Designing a minibinder for rice CRS2-associated factor 2

The target is the CRM domain of chloroplastic CRS2-associated factor 2 from Oryza sativa subsp. japonica.

Target sequence: EPLTAAEVRDLVKPHISHNRQLNIGRDGLTHNMLEMIHCHWRRQEICKVRCRGVPTVDMKNLCYHLEEKSGGKVIHRVGGVVFLYRGRNYNPRTRPR

Starting binder sequence: GPSLAELEAELQRVITILIYSRLRIDEYDDGIREVRRNMRRGKDGNAGAKLQMYKARKAEEQPVFNRKMRRMKELERMIARAKQ

The predicted pose of the binder on its target:
């Protein structure tokens, strides 16, 4: 089921003021970063991702790869900051593909 | 007063502003860390000026971030009251 705008907002708000985030640079999404995403998701619904040195025009492709490799959903993006949602039925024992 | 819809629209705008503001502060913090690292290594004759620049940019941005955080919380209270 799709998230409502209010649900997205409530999921994003706790992650606005902190810098506990994955930093992804020009080398892209590595296997180690996928493991780190799942580490975040074991404890919280959102993994905050900061994309450094990635042009704005390339962010669509990066978000696609984040979703494809992690199994999560990009629910919000502002510039180079992405909020990656684990899903309503996330199983912490399941690895992304 | 403003409608529930207007309050929620402003809340969304404030959240967007906050995310950009947080990103800028993080970038300034990264700059400060990098400059301090270069100073320890003796690599940069302009390090003092760069450090003061990043500190000044952060000092300018931090009050903006703090004010918008307060506005976000105020909007949340207003929205909660409107839904009672």
């Amino acid at each position: 089921e799709p998230l409502t705008a209010a649900e997205v907002r409530d999921l994003v708000k706790p992650h606005i003021s902190h810098n506990r985030q994955l930093n992804i640079g020009r080398d892209g999404l590595t296997h180690n970063m996928l493991e780190m995403i799942h580490c975040h998701w074991r404890r919280q619904e959102i993994c905050k991702v900061r994309c450094r040195g990635v042009p704005t025009v390339d962010m669509k492709n990066l978000c696609y790869h984040l979703e494809e490799k992690s199994g999560g959903k990009v629910i919000h993006r502002v510039g180079g900051v992405v909020f990656l949602y684990r899903g309503r039925n996330y199983n912490p024992r399941t690895r992304p593909r | 007063g403003p409608s529930l819809a207007e309050l929620e629209a402003e809340l969304q705008r404030v959240i967007t502003i906050l995310i950009y503001s947080r990103l800028r502060i993080d970038e300034y913090d990264d700059g400060i860390r990098e400059v301090r690292r270069n100073m320890r290594r003796g690599k940069d004759g302009n390090a003092g000026a760069k450090l003061q620049m990043y500190k000044a940019r952060k000092a300018e941005e931090q009050p903006v971030f703090n004010r918008k955080m307060r506005r976000m919380k105020e909007l949340e209270r207003m929205i909660a009251r409107a839904k009672q």

All structures and binding outcomes here are predictions from a modelled interface, not measurements.

Q: The starting binder is the first working design. Its Arg41, in helix 1, makes no lasting contact with the target. What does Arg41Glu do?

A: The candidate is expected to bind about as well, and the edit is not kept. Glu41 also stays clear of the target, which probably explains why reversing the charge matters so little.

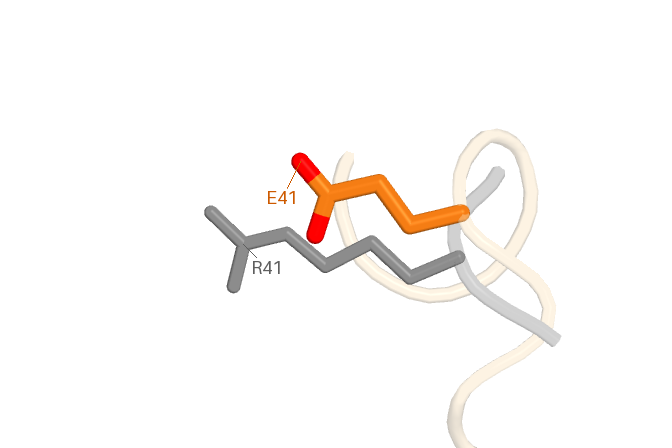
Arg41Glu, with the old side chain gray and the new one orange; target residues, blue in close-ups, are too distant to appear here. The close-ups each come from a single predicted structure, whose polar contacts are dashed; only those that persist from model to model count as bonds in the text.

Q: Binder Met69, in helix 2, only grazes target Ile16 and Ser17. How does Met69Tyr fare?

A: It is expected to be a slightly weaker binder, so Met69 stays. The tyrosine rests against target Ser17 but not Ile16. A rigid ring may suit this loop less well than flexible methionine, though the contacts give no clear cause.

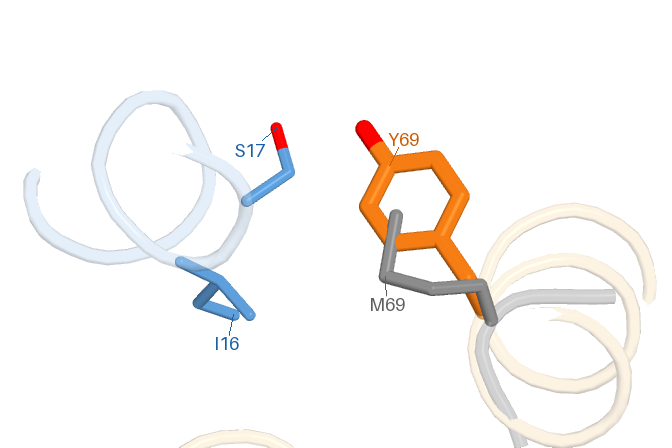
Met69Tyr beside target Ile16 and Ser17.

Q: Asp30, in binder helix 1, forms salt bridges with the target's strand residues Arg50 and Arg52. What follows from Asp30Gln?

A: A weaker binder is expected, and the working design keeps Asp30. Gln30 hydrogen-bonds to target Arg52, but a neutral amide cannot form salt bridges. Binder Glu27 takes up the pairing with these arginines, while binder Ile19 and Leu23 lose touch with target Val81. The likely lesson is that negative charge is particularly well placed at position 30.

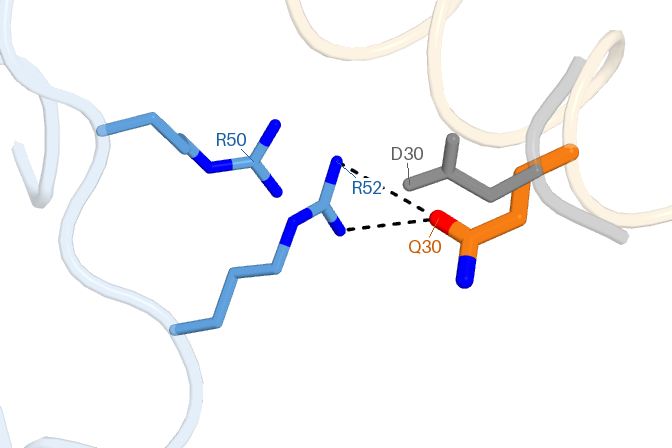
Asp30Gln with target Arg50 and Arg52.

Q: Binder Arg24 lies in helix 1 without a regular partner on the target. Does Arg24Gln change the prediction?

A: Expected binding is about the same, and Arg24 remains. Gln24 finds no partner either. Small shifts elsewhere, including the loss of contact between binder Tyr20 and target Val78, appear to have little net effect.

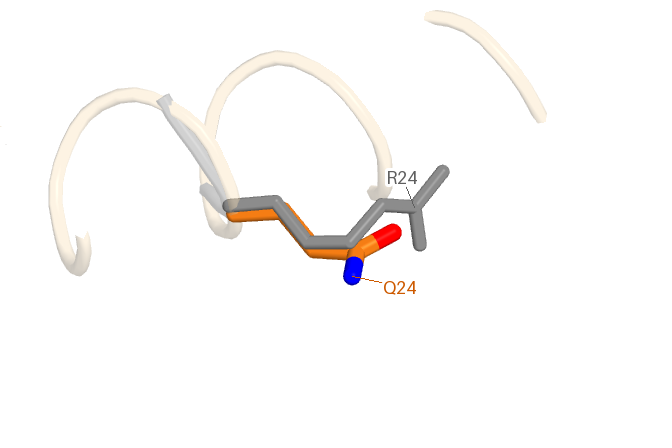
Arg24Gln, with no target residue near enough to show.

Q: Glu8, early in binder helix 1, makes a salt bridge with Arg9 on a target helix. What happens with Glu8Trp?

A: This candidate is expected to be a weaker binder and is set aside. Trp8 lies against target Ala5, Ala6 and Arg9, but the salt bridge is gone, as is the contact between binder Ile15 and target Lys13. The ring's broader coverage apparently fails to make up for the lost charge pairing.

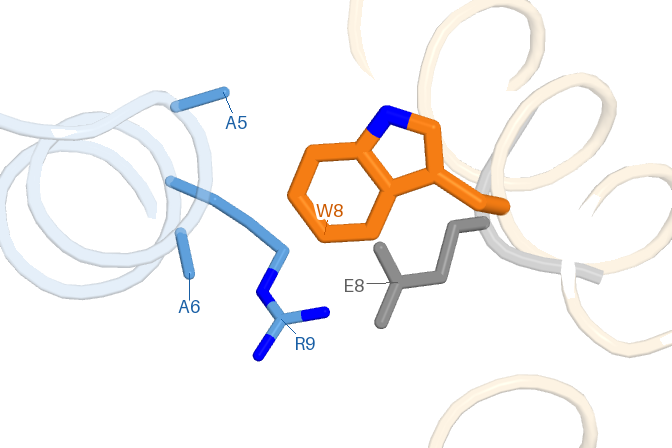
Glu8Trp alongside target Ala5, Ala6 and Arg9.

Q: In helix 1, binder Thr16 brushes the target's strand residue Val78. What is the effect of Thr16Asn?

A: The result is expected to be a stronger binder, and it becomes the working design. Asn16 hydrogen-bonds to target His76 and sits against Val78. Its polar atoms extend farther from the backbone than threonine's hydroxyl, which plausibly brings the histidine within reach.

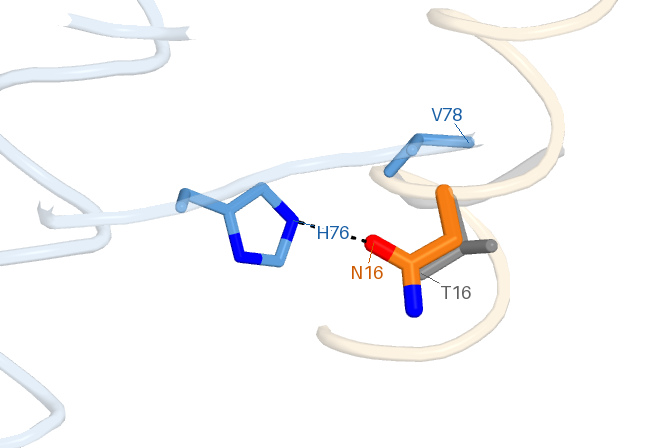
Thr16Asn with target His76 and Val78.

Q: In the new working design, binder Glu8 has only marginal contact with target Arg9. How does Glu8Asp compare?

A: It is expected to be a comparable binder, so Glu8 is retained. Asp8 forms a salt bridge with target Arg9, and binder Gln12 gains a hydrogen bond to the same arginine. Read alongside the tryptophan result, this suggests that charge matters more at position 8 than exact length.

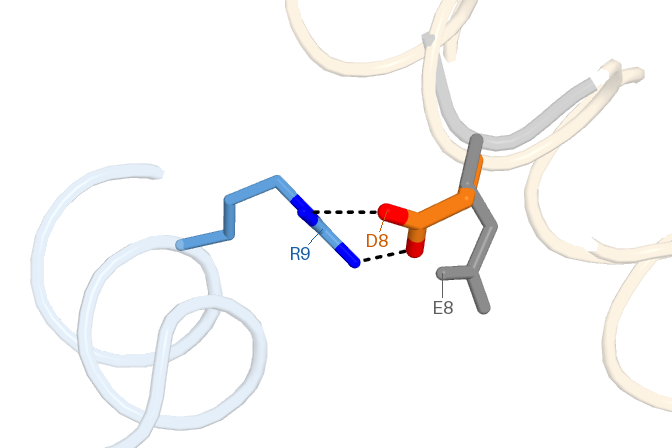
Glu8Asp next to target Arg9.

Q: Binder Arg22, in helix 1, leans on the target's loop residues Ile16 and Ser17 and hydrogen-bonds to the Ser17 backbone. What does Arg22Lys bring?

A: A slightly stronger binder is expected, and Lys22 joins Asn16 in the working design. The lysine stays against target Ser17, gives up the Ile16 contact and the backbone bond, and hydrogen-bonds to target Asn19. It remains long and positively charged, and its smaller tip may fit the loop a little better.

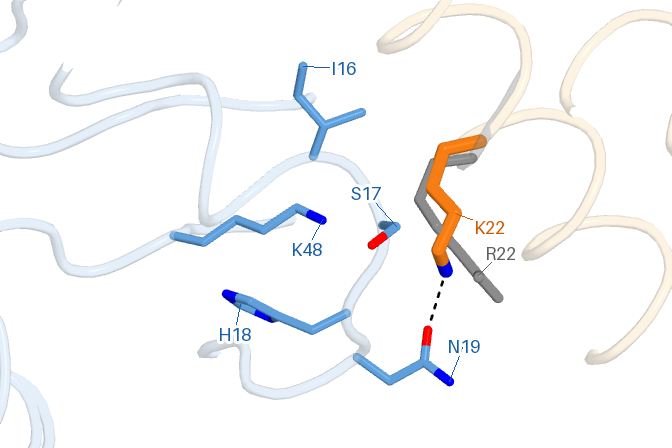
Arg22Lys with target Ile16, Ser17, His18, Asn19 and Lys48.

Q: Glu27, on binder helix 1, only just reaches target Arg50. Where does Glu27Asn leave the design?

A: Expected binding is essentially unchanged, and the edit is not carried forward. Asn27 hydrogen-bonds to target Arg50, as does binder Asp26 to target Gln21. However, binder Lys22 comes close to the similarly charged target Lys48, which may offset those gains.

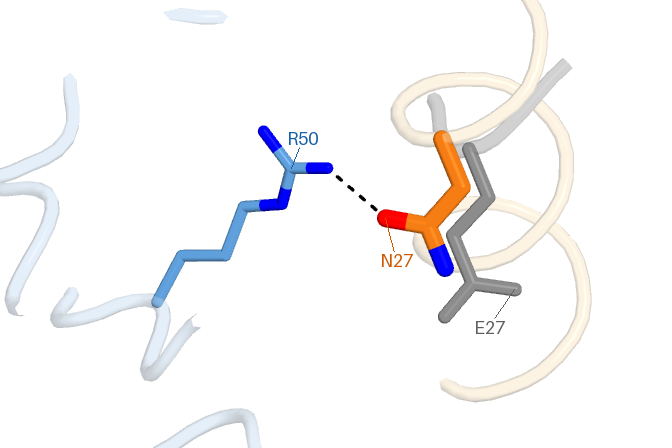
Glu27Asn beside target Arg50.

Q: In helix 2, binder Glu76 lies against Lys13 of a target helix and forms a salt bridge with it. What comes of Glu76Asp?

A: The candidate is expected to be a stronger binder, so Asp76 enters the working design. It makes the same kinds of contact with target Lys13, while binder Gln12 gains a hydrogen bond to target Arg9. The shorter acid may hold the charge pair in a better geometry, but the contacts alone do not establish why it helps.

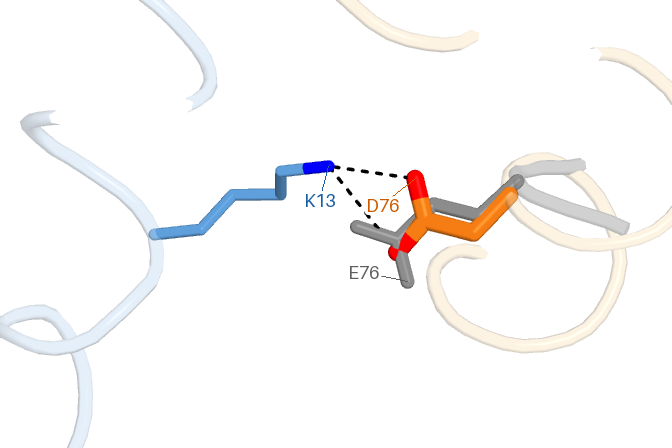
Glu76Asp with target Lys13.

Q: Binder Asp26, in helix 1, skims target Asn19, Gln21 and Arg50. What if its charge is removed by Asp26Asn?

A: A binder of similar strength is expected, and Asp26 stays. Asn26 is just as loosely engaged with those residues, though binder Lys22 adds a hydrogen bond to the backbone of target Ser17. The acid at position 26 seems to matter less than the one at position 30.

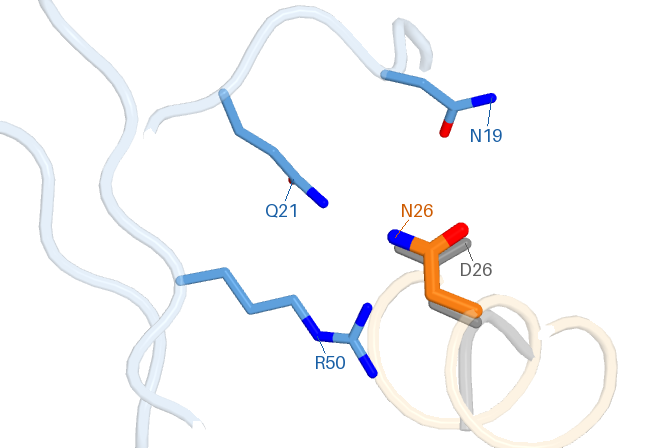
Asp26Asn near target Asn19, Gln21 and Arg50.

Q: Tyr20, in binder helix 1, rests on target Val78. How does Tyr20Ile perform?

A: It is expected to bind about equally well, leaving the working design as it is. Ile20 maintains the contact with target Val78, while binder Gln12 loses its hydrogen bond to target Arg9. Either side chain offers nonpolar surface to the valine, so the aromatic ring appears dispensable.

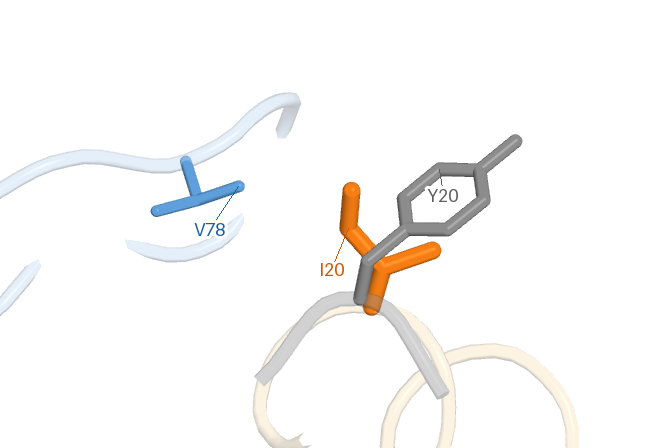
Tyr20Ile next to target Val78.

Q: Binder Ile15, in helix 1, nestles among target Arg9, Lys13 and Ile16. What is predicted for Ile15Glu?

A: This is expected to be a far weaker binder, and Ile15 is kept. Glu15 still touches target Arg9 and Ile16, but loses Lys13 and forms no salt bridge. Binder Glu8 and Gln12 also lose their hold on target Arg9. Despite the nearby positive charges, this spot probably presents nonpolar surface, from the isoleucine and the stems of the basic residues, where burying a carboxylate is costly.

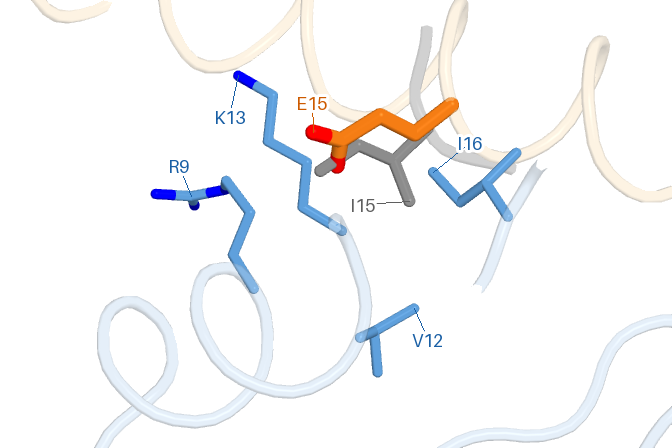
Ile15Glu among target Arg9, Val12, Lys13 and Ile16.

Q: Asn16 of the working design hydrogen-bonds to target His76. What does Asn16Asp do?

A: Expected strength hardly moves, so Asn16 remains. Asp16 preserves the bond to target His76 and also touches Val78. Asparagine and aspartate have nearly the same shape, which supports the idea that their reach toward the histidine, rather than charge, sets them apart from threonine.

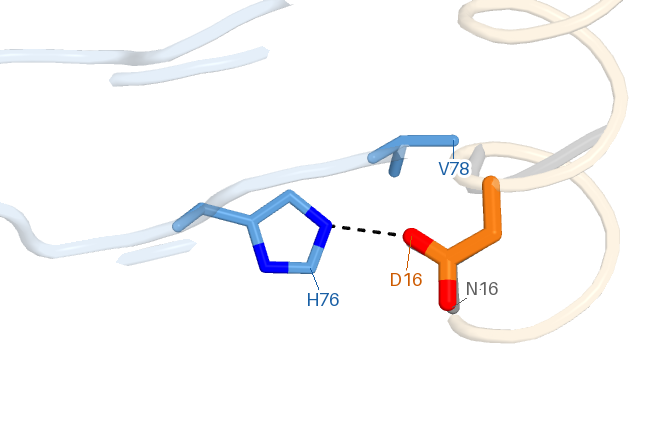
Asn16Asp with target His76 and Val78.

Q: Binder Lys22 lies along target Ser17 and hydrogen-bonds to target Asn19. How does Lys22Ser turn out?

A: A far weaker binder is expected, and the edit is dropped. Ser22 hydrogen-bonds instead to the backbone of target Ile16 and His18. In helix 2, binder Phe65 loses target Ser17, and binder Asp76 no longer sits snugly against target Lys13. Since arginine and lysine both do much better, length, positive charge or both probably help seat the binder on this loop.

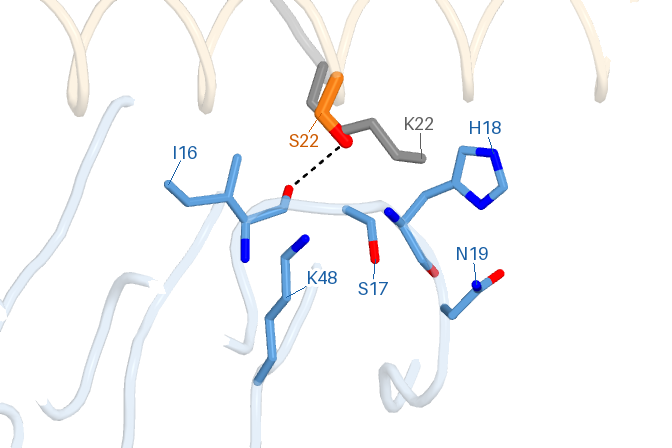
Lys22Ser with target Ile16, Ser17, His18, Asn19 and Lys48.

Q: Ile19, in binder helix 1, meets the target's hydrophobic strand residues Val78, Val81 and Phe83. What is the outcome of Ile19Val?

A: The candidate is expected to be about as strong a binder, and Ile19 stays. Val19 reaches the same target residues. A slightly smaller branched, nonpolar side chain seems sufficient to cover this patch.

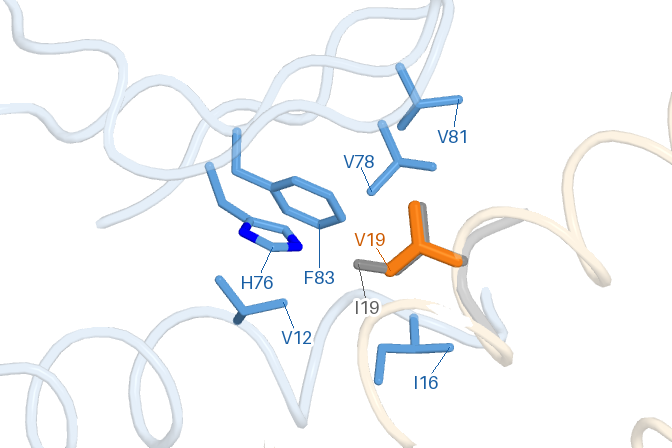
Ile19Val amid target Val12, Ile16, His76, Val78, Val81 and Phe83.

Q: One helical turn farther on, binder Leu23 contacts target Arg50 and Val81. What happens with Leu23Glu?

A: Little change in binding is expected, and the working design retains Leu23. Glu23 stays against target Val81 and hydrogen-bonds to the backbone of target Gly80, but loses the Arg50 contact. Having a polar partner may be why glutamate is tolerated here, unlike at binder position 15.

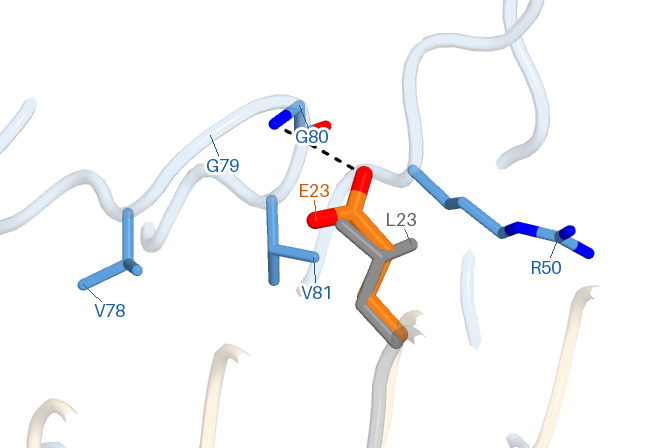
Leu23Glu with target Arg50, Val78, Gly79, Gly80 and Val81.

Q: Binder Ala49, in helix 2, has no persistent contact with the target. How does Ala49Glu compare?

A: It is expected to be neither a stronger nor a weaker binder to any real degree, and it is not adopted. Glu49 also lies away from the target, presumably too far for the added charge to matter.

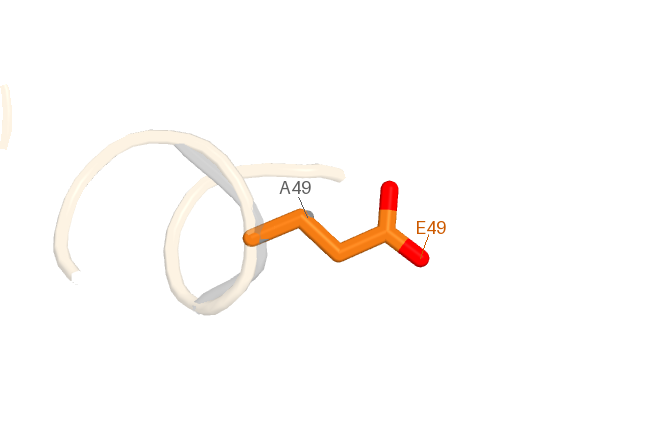
Ala49Glu, with no target residue close enough to draw.

The best design overall carries Thr16Asn/Arg22Lys/Glu76Asp. It is expected to be a far stronger binder than the starting sequence, and its interface is predicted with confidence.

Final binder sequence: GPSLAELEAELQRVINILIYSKLRIDEYDDGIREVRRNMRRGKDGNAGAKLQMYKARKAEEQPVFNRKMRRMKELDRMIARAKQ

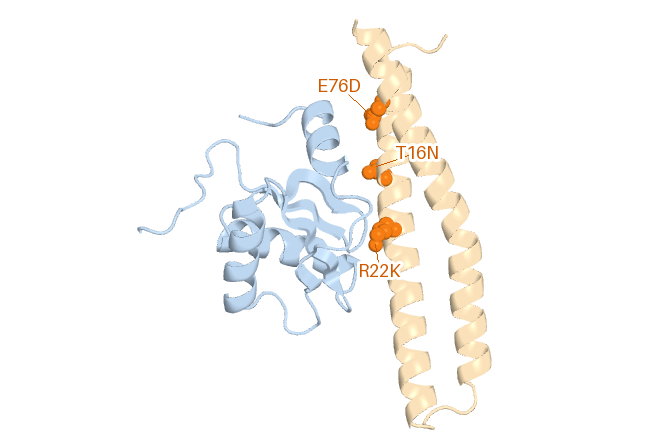
The whole final complex, with the target pale blue, the binder pale orange and the side chains changed by Thr16Asn/Arg22Lys/Glu76Asp as orange spheres.

Against this target, the predictions favor a nonpolar stripe along binder helix 1, bordered by well-placed polar groups. Binder Ile15 fits among target Arg9, Lys13 and Ile16, and isoleucine or valine at binder position 19 covers target Val78, Val81 and Phe83. Binder Leu11, Leu18, Phe65 and Met72 add further contact, though no candidate tests them. Binder position 20 tolerates isoleucine, and position 23 tolerates glutamate.

Around that stripe, the predictions favor acids facing the target's basic residues: glutamate or aspartate at binder position 8 for target Arg9, aspartate at 30 for target Arg50 and Arg52, and aspartate over glutamate at 76 for target Lys13. They also favor asparagine or aspartate at binder position 16 to reach target His76, and a long basic side chain at 22, with lysine slightly ahead, for the target loop around Ser17.

The edits most worth avoiding, by these predictions, are glutamate at binder position 15 and serine at 22, followed by tryptophan at 8, glutamine at 30 and, more mildly, tyrosine at 69. Changing the charge at binder positions 24, 41 and 49, away from the target, does little for expected binding.